# Side-chain swaps in a minibinder against a bacterial nucleotidyltransferase family protein

Target sequence: MNVFEEFGRLVKELEALKVRYALVGGVAMAFYAEPRFTRDIDLLVDSEDYEKTKGILERDGYFESVSPWKFGAARIELHRFLKVRDKDEMLIDILIARNEEVKRIIEESIEAESEEGKVRIANKKDLIWLKRLRDSKQDQADIEKLEYEEDR

Starting binder, 94 residues: GILDRNVKVDIDFGDYEIEITILDGEVEVEINGEEVEDFSQVVHENVLEVAAETDDQTLFIRLIAAGPDISARVMSSNDDYPYEEPPPTVEWLR

The site centered on the target's strands and adjoining loops, where hydrophobic F63, V66, W69, L82 and V84 lay alongside charged R80 and E89. Binder V42, H44, V47, A51, F60 and I64 covered much of the hydrophobic surface. Binder E49 hydrogen-bonded to target S65 and the V66 backbone, while salt bridges joined binder R62 and R73 to target E89, and binder E85 to target R39.

All structures and binding outcomes described here came from computation rather than experiment. Each round made swaps in the template, the best binder so far.

## Round 1: H44W, Y81E and Y83E

H44W, Y81E and Y83E were predicted to weaken binding greatly. In the template, H44 rested against target F63, Y81 met target D40, and Y83 grazed target L91. The variant could not be placed reliably, so its contacts were unknown. Crowding at target F63 or repulsion from target D40 may have contributed.

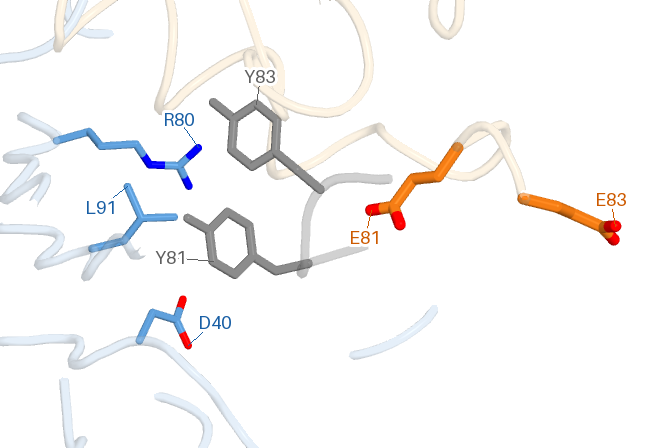
Y81E and Y83E overlaid on the template's pose near target D40, R80 and L91, with old side chains gray, new ones orange and target residues blue. Dashes in these pictures mark polar contacts in a single prediction; the discussion ignores those that don't recur across predictions.

## Round 2: H44L and Y81F

The H44L and Y81F variant ranked far worse and had no dependable binding geometry. Because Y81F removed only a hydroxyl, losing the histidine ring against target F63 seemed the likelier cause, though neither swap was tested alone.

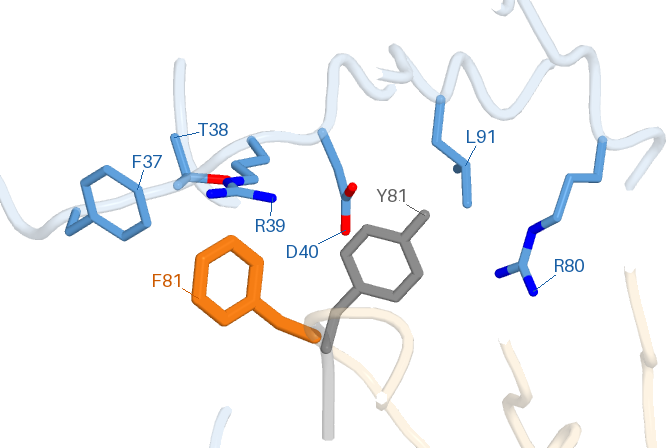
Y81F near target F37, T38, R39 and D40.

## Round 3: R62Q and I64W

Together, R62Q and I64W were predicted to be strongly deleterious. No convincing complex emerged. Glutamine could not preserve R62's salt bridge to target E89, and tryptophan may have been too large for the space I64 occupied beside target V84.

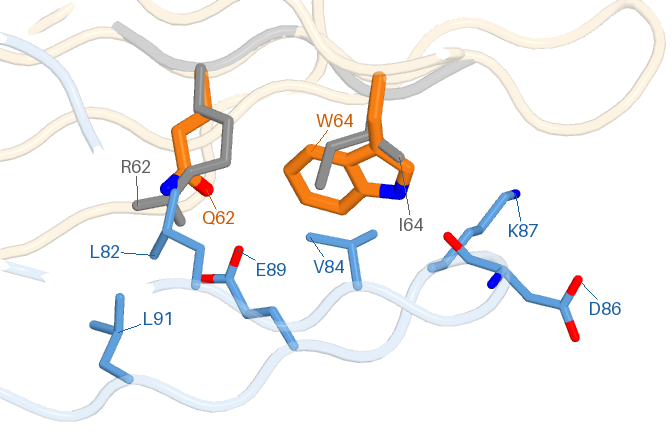
R62Q and I64W overlaid on the template's pose near target L82, V84 and E89.

## Round 4: A51F and D80T

With A51F and D80T, the design was expected to be a weaker binder. Its placement was uncertain. Phenylalanine may have crowded target V66, where alanine's methyl group had fitted, while threonine may have disturbed D80's hydrogen bond to target S136.

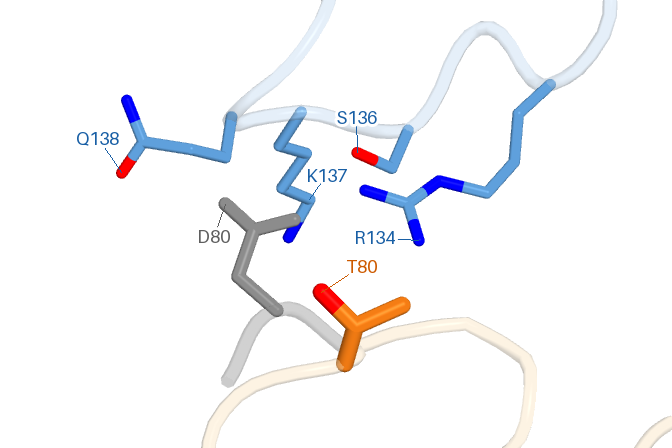
D80T overlaid on the template's pose near target R134, S136 and Q138.

## Round 5: V50E, R73E and Y81W

A large predicted weakening followed V50E, R73E and Y81W. Binder V50 had only brushed target V66, and Y81 had contacted target D40, whereas R73 had paired with target E89. Reversing that charge plausibly introduced repulsion, but there was no reliable structure to check.

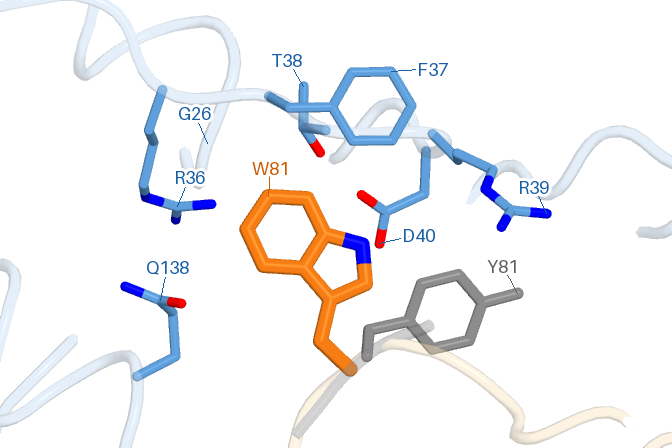
Y81W overlaid on the template's pose near target R36, F37, R39 and D40.

## Round 6: R73F, M75E and D80I

R73F, M75E and D80I were predicted to be roughly neutral, and the starting design remained the template. F73 gave up the salt bridge to target E89, but E75 formed one with target R80, which methionine had scarcely reached. Binder position 80 exchanged its hydrogen bond to target S136 for packing against target W69. The gains and losses apparently balanced.

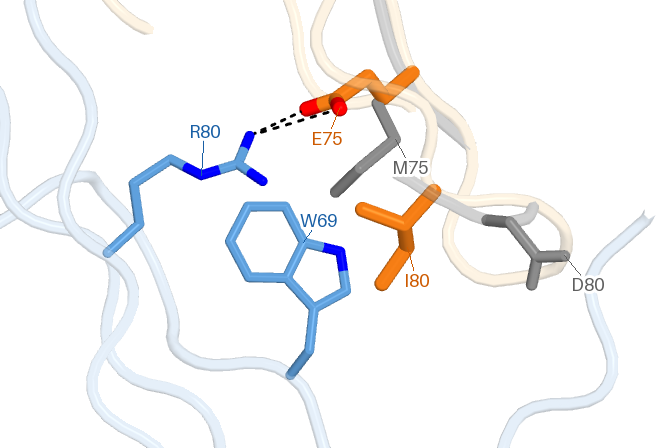
D80I and M75E near target W69 and R80, with the old binder overlaid on the new pose.

## Round 7: V42M and A51D

V42M with A51D ranked far worse. Binder V42 had fitted against target F63, S65 and V66, and binder A51 had also met that valine. A longer chain and a carboxylate probably suited this largely nonpolar patch poorly, although the new contacts could not be established.

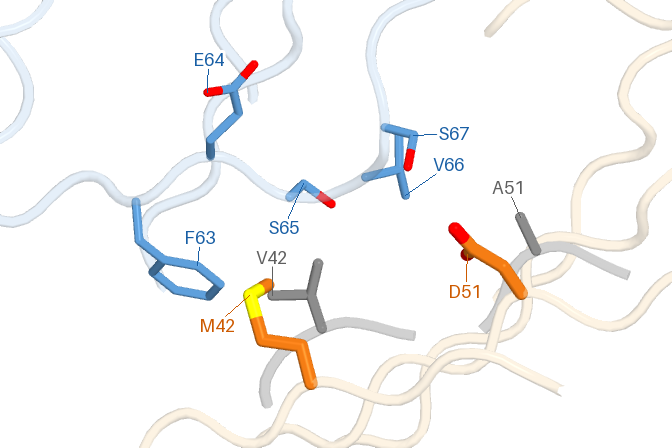
V42M and A51D near target F63, S65 and V66.

## Round 8: F60Y, A65R and Y81G

F60Y, A65R and Y81G were predicted to strengthen binding, and all three entered the template. Y60 touched target V66 and W69 more lightly than phenylalanine had, G81 lost the contact with target D40, and binder position 65 made no lasting contact before or after.

Those changes did not explain the gain. Elsewhere, however, binder E49 gained packing against target S65, and binder D80 against target R134. Glycine may have let the binder's loop settle differently.

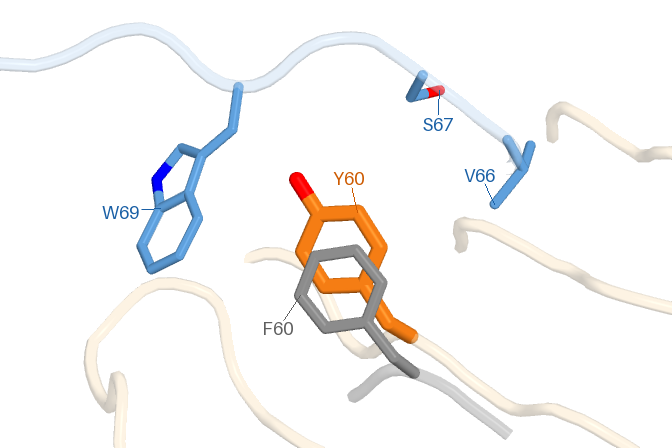
F60Y near target V66, S67 and W69.

## Round 9: E49I, A51M and R73K

The variant carrying E49I, A51M and R73K was expected to be a much weaker binder than the new template. No trustworthy arrangement was found. Isoleucine could not reproduce E49's side-chain hydrogen bonds, methionine added bulk beside target V66, and lysine offered target E89 a shorter partner. Any of these could have mattered.

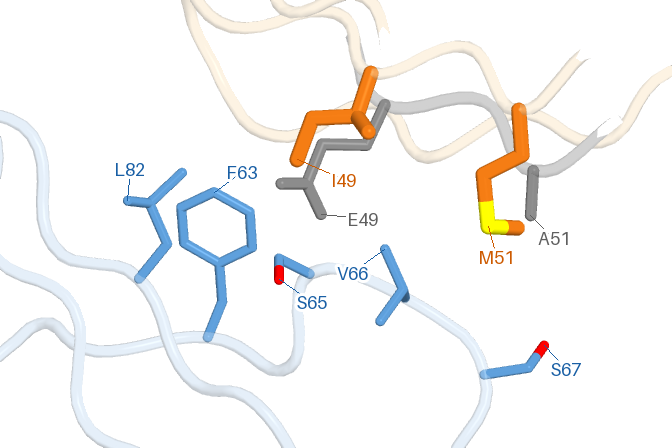
E49I and A51M near target S65, V66 and L82.

## Round 10: A51Q, R73M and Y83S

Binding was predicted to weaken sharply with A51Q, R73M and Y83S. The complex was too uncertain to interpret. Possible causes included crowding target V66, removing R73's attraction to target E89, and losing Y83's reach, since that tyrosine now hydrogen-bonded to target R80 and leaned on target L91.

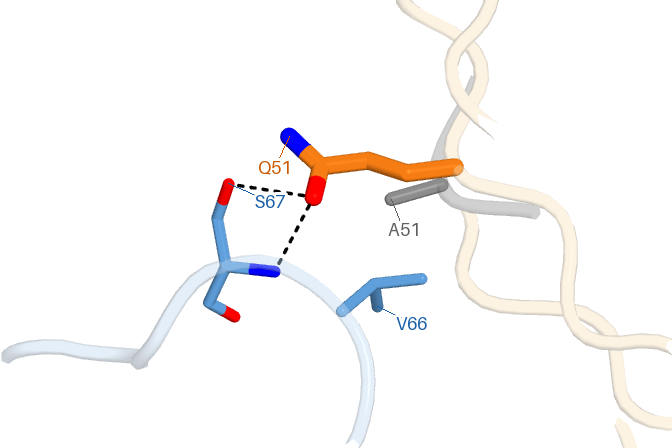
A51Q near target V66 and S67.

## Round 11: D80L and E85L

D80L and E85L left the ranking about the same and were not kept. L80 lay against target W69, replacing aspartate's polar interactions with target R134 and S136, while L85 lost the salt bridge to target R39. The new hydrophobic contact may have offset those losses.

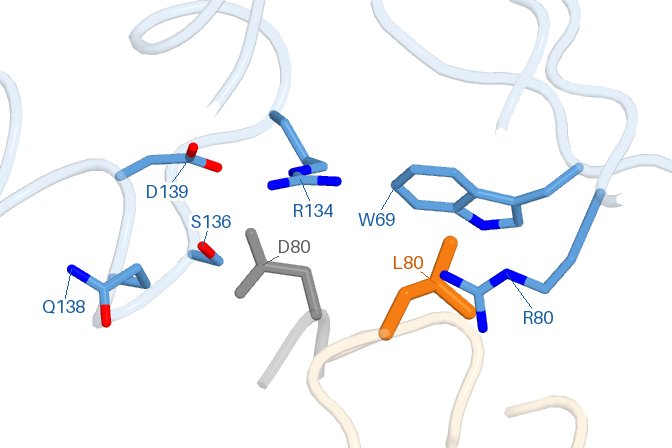
D80L near target W69, R134 and S136.

## Round 12: P82K and Y83E

The pair P82K and Y83E was predicted to be beneficial and joined the template. E83 formed a salt bridge with target R80, replacing tyrosine's hydrogen bond there and its packing against target L91. Binder position 82 had no persistent contact as either residue. Elsewhere, binder E49 reached target L82 and binder A66 reached target D86, while binder D80 lost its hydrogen bond to target S136.

The new charge pair was the simplest explanation, although removing proline could also have reshaped the loop. Y83E had appeared in round 1 too, showing that a poor combination need not rule out each of its swaps.

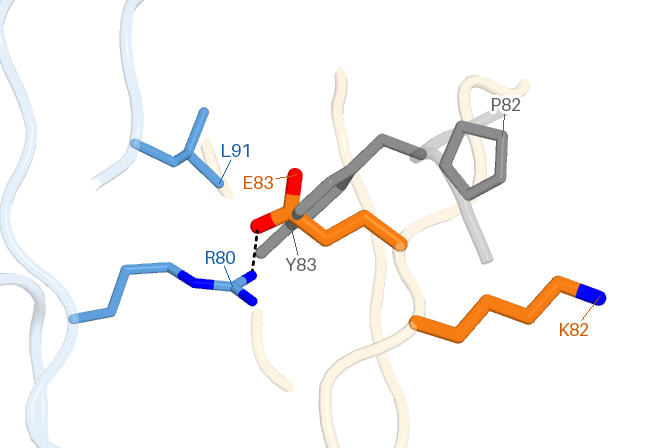
Y83E and P82K with target R80 and L91.

## Round 13: S40D and D80L

S40D and D80L gave a design expected to be a stronger binder, which became the template. Serine had only skimmed target V66 and S67, whereas aspartate hydrogen-bonded to the latter. Binder position 80 left target F71 and R134 for target W69, and binder R73 regained packing against target E89.

D80L had also been part of the neutral pair in round 11. The added hydrogen bond or the retained binder E85 might explain the difference, but the template had changed as well.

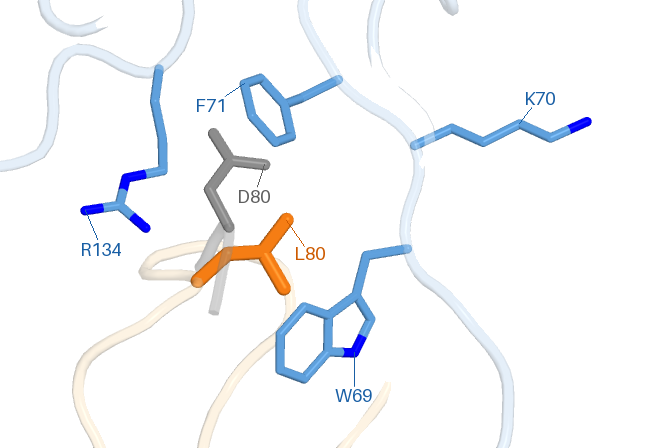
D80L near target W69, F71 and R134.

## Round 14: E49K, R62M and D79E

E49K, R62M and D79E were predicted to be highly deleterious. The variant had no credible placement. Binder D79 had hardly touched target S136, so the likelier causes were disruption of E49's hydrogen bonds and removal of R62's salt bridge to target E89.

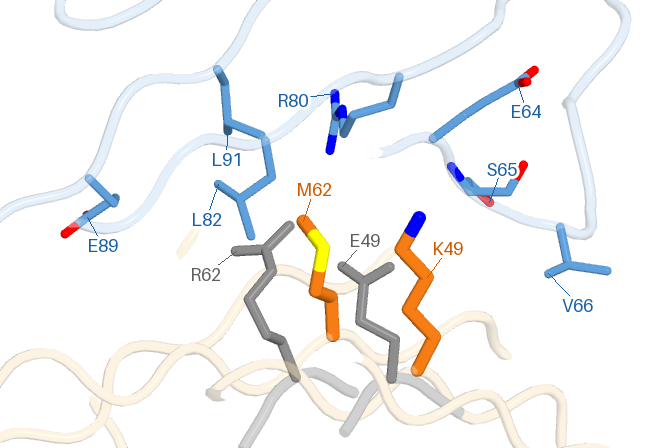
E49K and R62M near target S65, V66, L82 and E89.

## Round 15: V47I and I64H

V47I and I64H ranked worse, leaving the template unchanged. I47 kept valine's contacts with target F63 and V84. Where I64 had made only glancing contacts, H64 pressed against target V84 and K87 and hydrogen-bonded to target E89 and the D86 backbone. Binder A66 lost its contact with target D86.

The contacts did not readily explain the decline. Removing water from around histidine may have cost more than its hydrogen bonds repaid.

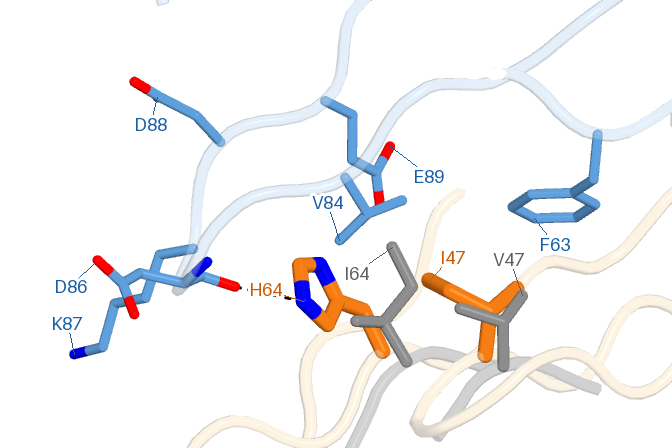
I64H and V47I near target F63, V84, D86, K87 and E89.

## The final design and the target's preferences

The best design came from round 13 and ranked far better than the start. It carried S40D, F60Y, A65R, D80L, Y81G, P82K and Y83E.

Final sequence: GILDRNVKVDIDFGDYEIEITILDGEVEVEINGEEVEDFDQVVHENVLEVAAETDDQTLYIRLIRAGPDISARVMSSNDLGKEEEPPPTVEWLR

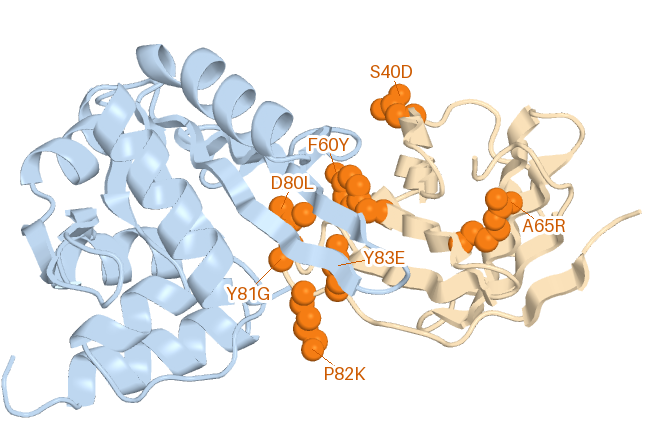
The final complex, with the target pale blue, the binder pale orange and side chains that differ from the start as orange spheres.

The predictions favored a close-fitting strand surface, with binder V42, H44, V47 and A51 over target F63, V66 and V84, and binder E49 hydrogen-bonding to target S65 and the V66 backbone. Around it, they favored complementary charges: binder R62 and R73 for target E89, binder E83 for target R80, and binder E85 for target R39. The bridges from binder positions 73 and 85 could each be lost in a neutral combination. The preferred design also offered target S67 an aspartate at binder position 40, and target W69 the hydrophobic binder residues M75 and L80.

The predictions disfavored every combination that enlarged binder A51 or replaced binder H44, E49, R62 or I64. None of those swaps was isolated, but the pattern supported preserving the central strand contacts and seeking gains at their edges and in the binder's loop.